# A nanobody against the strands and loops of ribosomal protein bL25

A tyrosine lies on a strand of the target, with side chains from two nanobody loops gathered around it. The target is large ribosomal subunit protein bL25 from Pseudomonadota, a partner of 5S ribosomal RNA.

Target sequence: MLTINATVRKEQGKGASRRLRVANRFPAIVYGGNEEPIAIDLDHNEVINQEHKSEFYADFVNLVIDGKATKVKVKAVQRHEYKPKITHIDFLRA

Starting nanobody: QVQLVESGGGVVQPGRSLRLSCAASGFTFDRAIEGWYRQAPGKQRELVAYILTTGPPTRYADSVKGRFTISRDNSKNTMYLQMNSLKPEDTAVYYCARIELNEDFNQYWGQGTQVTVSS

Here is the predicted structure of the unmutated complex.
């Protein structure tokens, strides 16, 4: 089971998105289970390095959000139209 | 400009039903989470239910499970909350919300509709 670190995202909109891109991060959402949706952001390099591994899509991922682990599955991935960049991920709680 | 308009609130006796509606317009990005939140006097806003515009999952707060049903008519871009077996503790302002599932992650809120359950 792969482990990915995440941070709770508190800001939204185009300005916040630009700041994430400058920091080489991208937004994601965690939903499902018995809890509210949680907006997070992820380090792009960390995710891309893990995405190459087959278990990233085939298995559950241990998502550590501000130090708290949650078991999730990658539900959807949005990508840049012509650059090798992820723009958003949906995670579904196990 | 994105607008969310709630309707269907009112004053009802315990055990009765209400149906809330949330009409969404002005959005250009279709993939979203839409949900109902409520805030009782002196309490923090809490999740009641949510649904994805693309289908499951749906999710309900424990306090409303089995009594409330969320649904969406995608042809009308309208979300509904069917509230059955209403209790005094369901009294609150109910807000609909839309969270776009894209890079910008914009959140939009309605103005709220009052639901009062009392005898």
């Amino acid at each position: 089971m792969l482990t990915i670190n995440a941070t709770v995202r508190k800001e939204q909109g185009k300005g916040a998105s630009r700041r994430l891109r400058v920091a080489n991060r991208f937004p994601a959402i965690v939903y499902g289970g018995n809890e509210e949706p949680i907006a997070i952001d992820l380090d792009h390099n960390e995710v891309i390095n893990q995405e190459h591994k087959s278990e990233f899509y085939a298995d559950f991922v241990n998502l550590v959000i501000d130090g708290k682990a949650t078991k999730v599955k990658v539900k959807a991935v949005q990508r840049h139209e012509y650059k090798p960049k992820i723009t958003h991920i949906d995670f579904l709680r196990a | 400009q994105v607008q969310l308009v709630e309707s269907g609130g009112g004053v009802v006796q315990p055990g009765r039903s209400l149906r809330l509606s949330c009409a969404a317009s002005g959005f250009t990005f279709d993939r979203a989470i839409e949900g109902w939140y409520r805030q009782a006097p002196g309490k923090q806003r809490e999740l009641v239910a949510y649904i994805l515009t693309t289908g499951p999952p749906t999710r309900y707060a424990d306090s409303v499970k089995g009594r409330f049903t969320i649904s969406r008519d995608n042809s009308k871009n309208t979300m509904y909350l069917q509230m059955n077996s209403l209790k005094p503790e369901d009294t609150a302002v109910y807000y609909c919300a839309r969270i776009e599932l894209n890079e910008d992650f914009n959140q939009y809120w309605g103005q709220g509709t009052q639901v009062t359950v009392s005898s």

That tyrosine is the target's Y31, which the binder meets with CDR1 and CDR2, while CDR3 extends across the target's I29 toward the helix carrying S17 and R21. All structures here are predicted, and the binding outcomes are computed from them, not measured. Each candidate is made from the current lead, initially the starting nanobody, and compared with it.

## The central strands and neighbouring loops

The first candidate combines L101Q and Q107S in CDR3. L101 rests on the target's I29 and Q107 on its Q12, and their backbones hydrogen-bond to target Q78 and Q12, respectively. The pair is a predicted loss for binding, and no reliable pose emerges. A polar group beside I29 or a shorter reach toward Q12 could be responsible, but the effects cannot be separated.

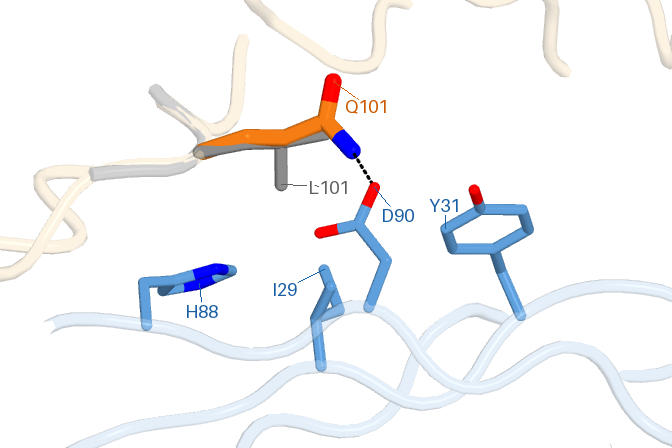
L101Q is shown with target I29, Y31, H88 and D90, with the old side chain gray, the new one orange and target residues blue. The close-ups each come from a single predicted structure, whose polar contacts are dashed; the discussion ignores those that don't recur across predictions.

Next come Y50E in CDR2 and N106P in CDR3. Y50 lies against target Y31 and P37 and hydrogen-bonds to the G32 backbone, whereas N106 only grazes target Q12 and G13. Predicted affinity shows a steep decline from the current lead, and the binder's placement becomes uncertain. Exchanging a packed ring for a charge is plausibly costly, though proline may also distort CDR3.

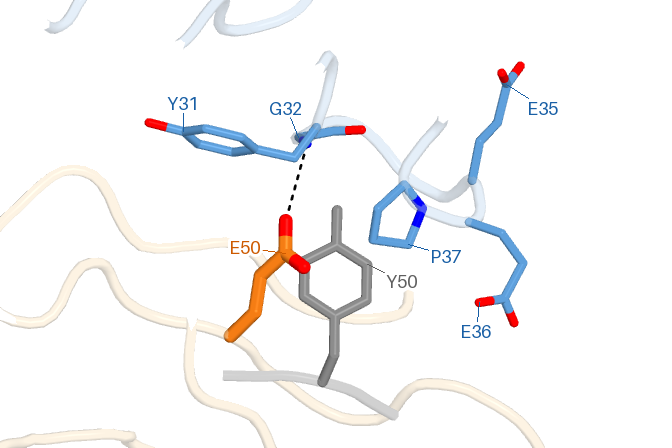
Y50E is shown with target Y31, G32, E35, E36 and P37.

## CDR3 beside the helix

E103V replaces a glutamate that forms a salt bridge with target R21, touches P27 and makes backbone hydrogen bonds to R9 and S17. The variant and the current lead are predicted to bind about equally, so the lead stands. Valine keeps the backbone bonds and contacts target P27 and T87, suggesting that the salt bridge is dispensable.

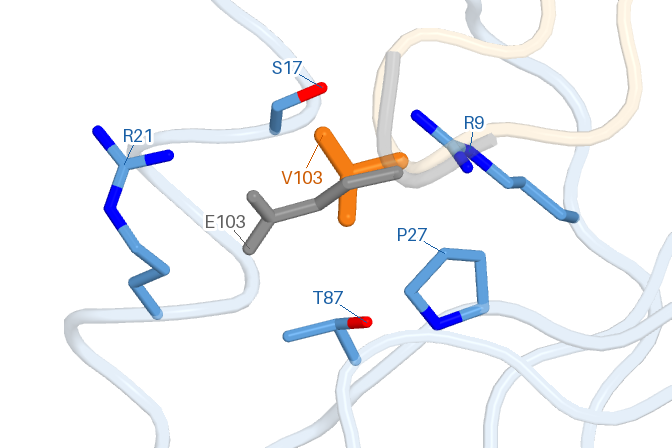
E103V is shown with target R9, S17, R21, P27 and T87.

Another candidate pairs E103V with N102S, where the asparagine brushes target P27, Q78 and H88. Modelled affinity is essentially unaltered, and neither replacement is kept. Serine remains peripheral, while valine again holds the backbone bonds and the P27 contact. This stretch seems to rely mostly on its main chain.

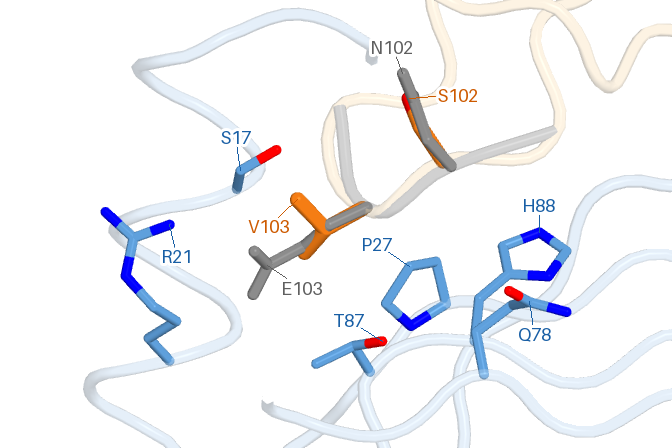
E103V and N102S appear with target S17, R21, P27, Q78, T87 and H88.

## The CDRs across the sheet

F29L changes a CDR1 residue in slight contact with target Q78. Computed affinity is roughly maintained, and the lead stays. Leucine has no steady target contact. Elsewhere, binder D104 gains a salt bridge to target R21 while binder E103 loses contacts with R9 and P27, among other shifts that may offset one another.

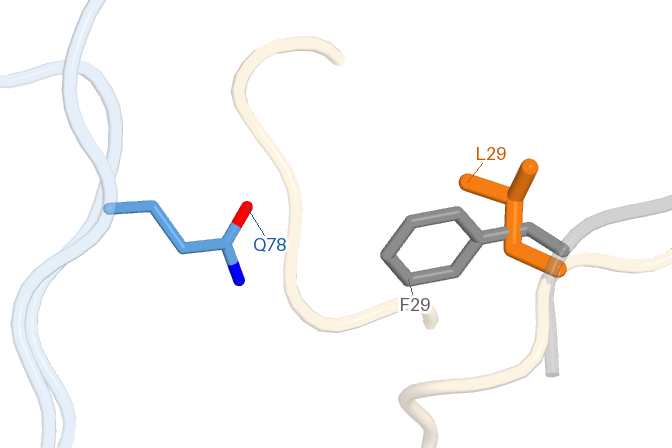
F29L is shown with target Q78.

L52Y alters a CDR2 leucine that sits against target Y31. The replacement is a large predicted loss for binding. No dependable pose is available to explain it, but the space beside Y31 may be too tight for an aromatic ring.

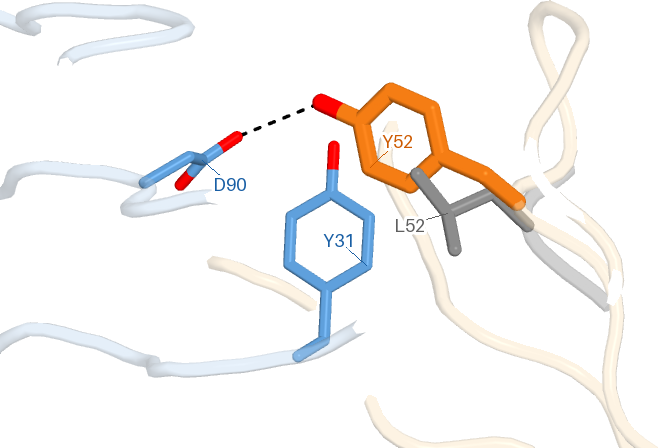
L52Y is shown with target Y31 and D90.

F105L replaces a CDR3 ring resting on target I29 and A39. The prediction is an improvement over the current lead, and F105L is carried forward. Leucine contacts target P27 and H88 instead, while binder E103 and Q107 lose backbone bonds to R9 and Q12, respectively. A smaller, branched side chain probably settles more comfortably among these strands.

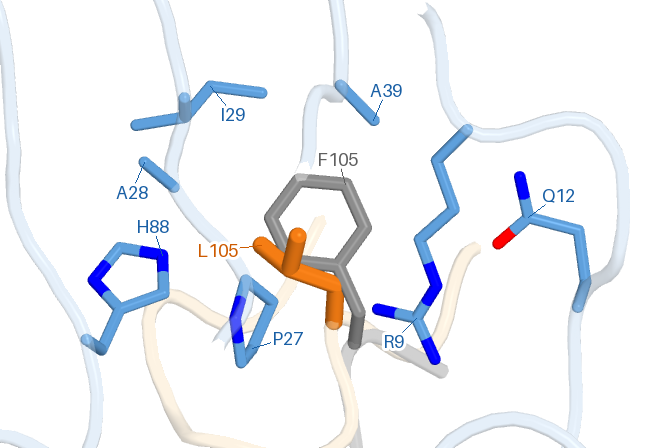
F105L appears with target R9, Q12, P27, A28, I29, A39 and H88.

## Around the target's Y31

Y50W replaces the tyrosine that lies on target Y31 and P37 and now hydrogen-bonds to the backbones of G32 and E35. The variant is predicted to bind more weakly than the current lead. Tryptophan contacts only G32 and lacks those hydrogen bonds, so aromatic character alone appears insufficient.

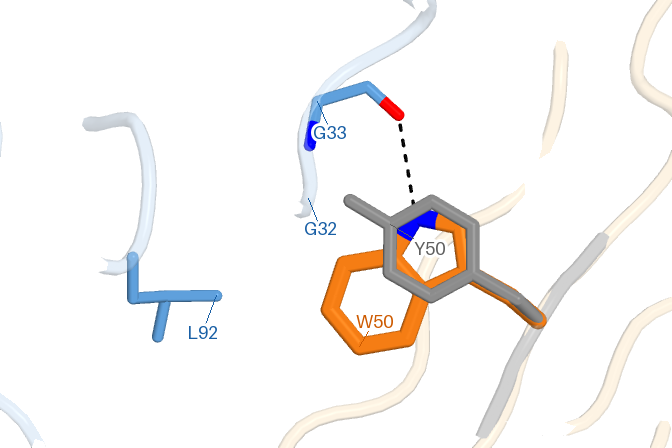
Y50W is shown with target G32, G33 and L92, with the old binder laid onto the new pose.

I33L in CDR1 comes together with L52W. Both original residues touch target Y31, and I33 also meets P37. Expected affinity is severely compromised, with no trustworthy pose. Crowding by tryptophan would agree with the L52Y result, although altered branching at binder position 33 may contribute.

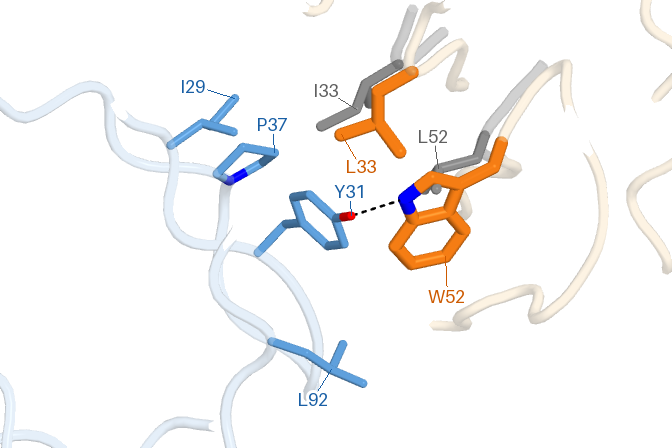
I33L and L52W appear with target I29, Y31, P37 and L92.

## The helix edge

E103W revisits the glutamate paired with target R21, which also touches P27 and bonds through its backbone to S17. Predicted affinity holds at about the lead's level, and glutamate stays. Tryptophan lies against target S17, R21 and T87, makes backbone bonds to R9 and S17, and hydrogen-bonds to the S17 backbone. With glutamate, valine and tryptophan all tolerated, side-chain identity seems to matter little here.

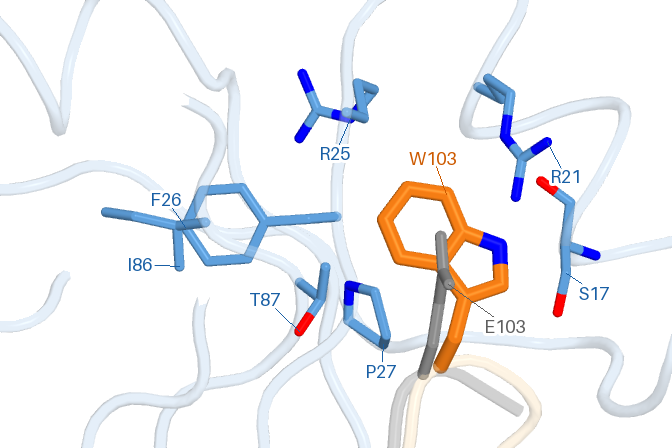
E103W appears with target S17, R21, R25, F26, P27, I86 and T87.

## From K75 and L92 to the P37 loop

P57Q changes a CDR2 proline that skims target L92. It is predicted to be binding-neutral and is not kept. Glutamine merely skims target K75 instead, apparently trading one marginal contact for another.

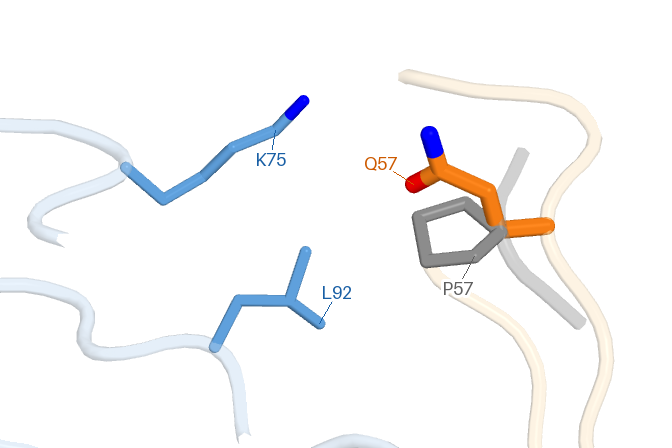
P57Q is shown with target K75 and L92.

T54N replaces a CDR2 threonine with no persistent target contact. The prediction shows no real departure from the current lead, which stands. Asparagine also finds no partner, which probably explains the indifference.

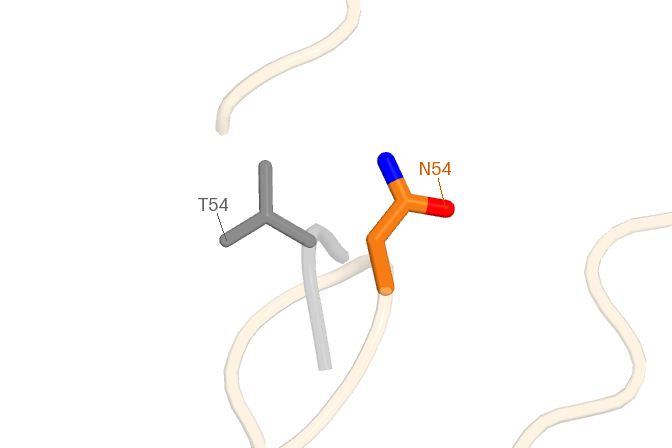
T54N is shown with no target residue close enough to draw.

Y50L exchanges the ring that meets target Y31, P37 and the G32 and E35 backbones for an aliphatic side chain. The variant is expected to bind far more weakly than the current lead, and its pose is unresolved. Leucine is hydrophobic but lacks tyrosine's reach and hydroxyl, both of which this site may need.

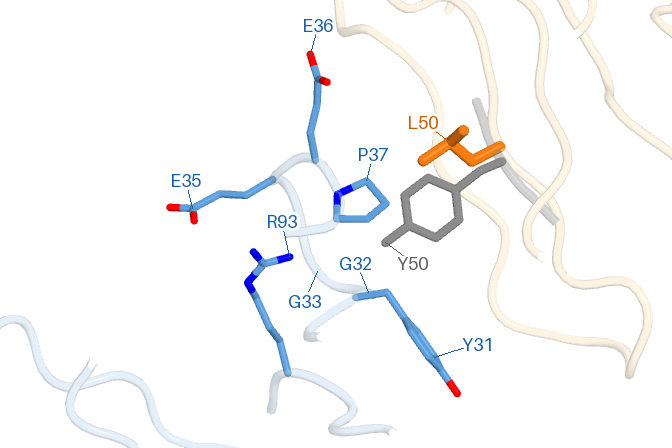
Y50L appears with target Y31, G32, G33, E35, E36, P37 and R93.

I99T alters a CDR3 residue at the fringe of target P37. Computed affinity is about unaltered, and isoleucine remains. Threonine makes only glancing contact with target Q12, so neither side chain seems to contribute much.

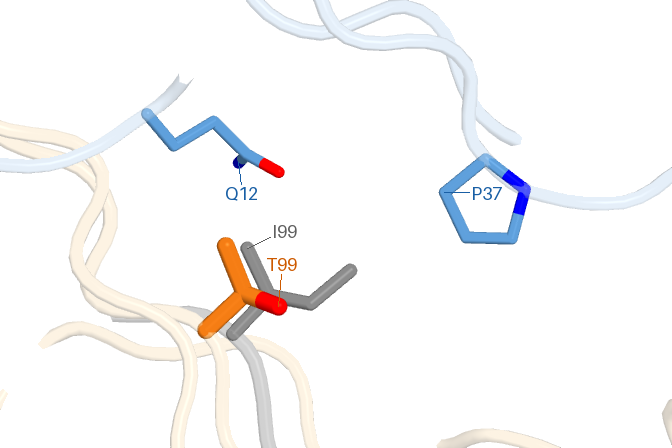
I99T is shown with target Q12 and P37.

P57F returns to the proline lightly touching target L92. Predicted affinity increases relative to the current lead, and P57F joins F105L. Phenylalanine lies against target Y31, G32 and L92, while binder L105 gains A39 and loses H88 as a contact. The ring likely covers a nonpolar patch that proline and glutamine leave open.

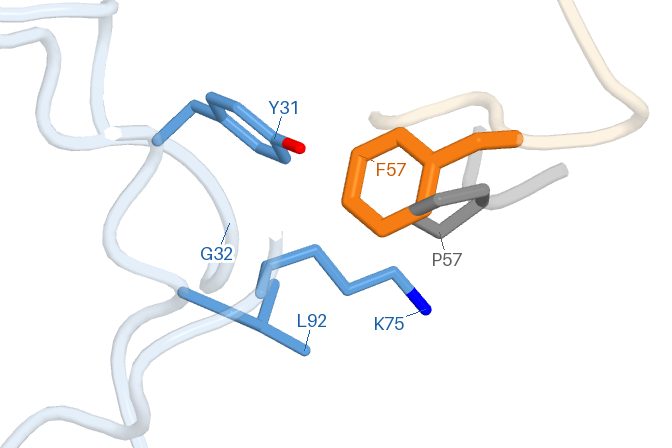
P57F is shown with target Y31, G32, K75 and L92.

Y50L is now tried alongside F57, in a lead where Y50 touches target Y31, E36 and P37 and bonds to the G32 and E35 backbones. It is again a large predicted loss for binding, without a credible pose. The added ring at binder position 57 apparently cannot stand in for the tyrosine.

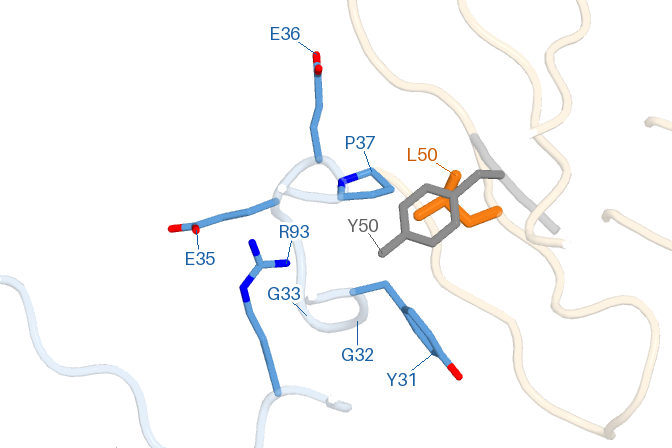
Y50L is shown among target Y31, G32, G33, E35, E36, P37 and R93.

## The flanks and the P27 patch

G55E in CDR2 is combined with Q107L in CDR3. G55 has no stable target contact, and Q107 now scarcely reaches target Q12. Modelled affinity improves over the current lead, and both replacements are kept. E55 forms a salt bridge with target K75, and L107 rests on Q12. Binder L105 also regains target H88, while Y50 loses its bond to E35. Charge pairing, closer packing or both may account for the gain.

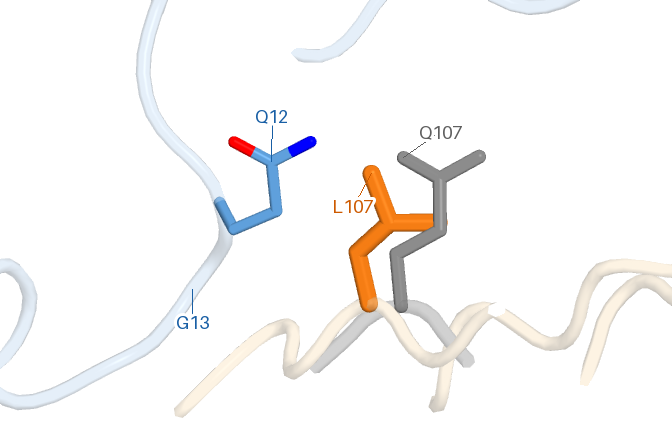
Q107L is shown with target Q12 and G13.

L105Y replaces the leucine nestled among target R9, P27, A39 and H88. The variant is predicted to bind more weakly than the current lead, so leucine stays. Tyrosine contacts target P27, A28, I29, A39 and H88, hydrogen-bonding to H88 and the A28 and I29 backbones. These richer contacts do not explain the decline. Binder E103 and D104 lose their backbone bonds to target S17, however, and although other bonds form, the ring may displace the loop. That would fit leucine's advantage over phenylalanine.

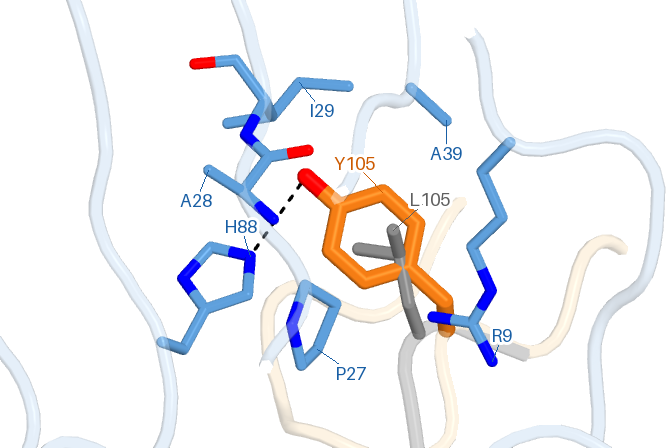
L105Y appears with target R9, P27, A28, I29, A39 and H88.

## The whole interface

The best design carries G55E, P57F, F105L and Q107L. It is predicted to bind far better than the start, and its interface is modelled with confidence.

Final nanobody: QVQLVESGGGVVQPGRSLRLSCAASGFTFDRAIEGWYRQAPGKQRELVAYILTTEPFTRYADSVKGRFTISRDNSKNTMYLQMNSLKPEDTAVYYCARIELNEDLNLYWGQGTQVTVSS

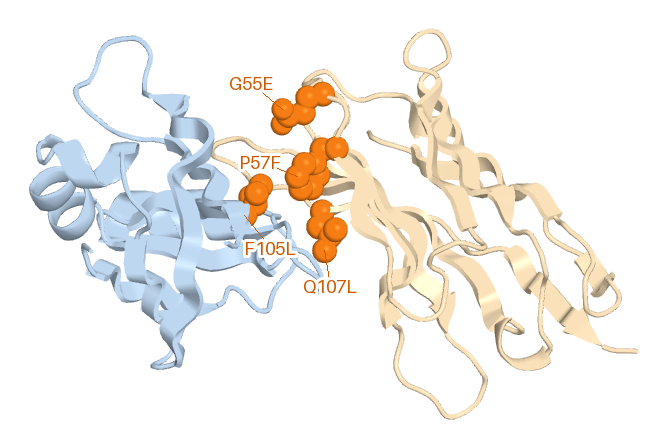
The final complex shows the target in pale blue and the binder in pale orange, with side chains that differ from the start as orange spheres.

The predictions favor a closely fitted cluster around the target's Y31. On the binder, this means tyrosine at 50 for packing and a hydrogen bond to the target backbone, leucine at 52, and phenylalanine at 57 to reach target L92. Binder I33 and L101 are prudent to retain, though each is changed only as part of a pair. The salt bridge from binder R31 to target D90 persists but is untested.

In CDR3, the predictions favor leucine at 105 and a backbone that stays bonded to target S17. An acid at binder position 55 facing K75 and a leucine at 107 against Q12 are favored together. Binder positions 29, 54, 99, 102 and 103 tolerate the replacements tried without benefiting. The changes to avoid are removing the tyrosine at 50 and placing aromatic bulk at 52 or 105, even where a larger side chain offers more contacts.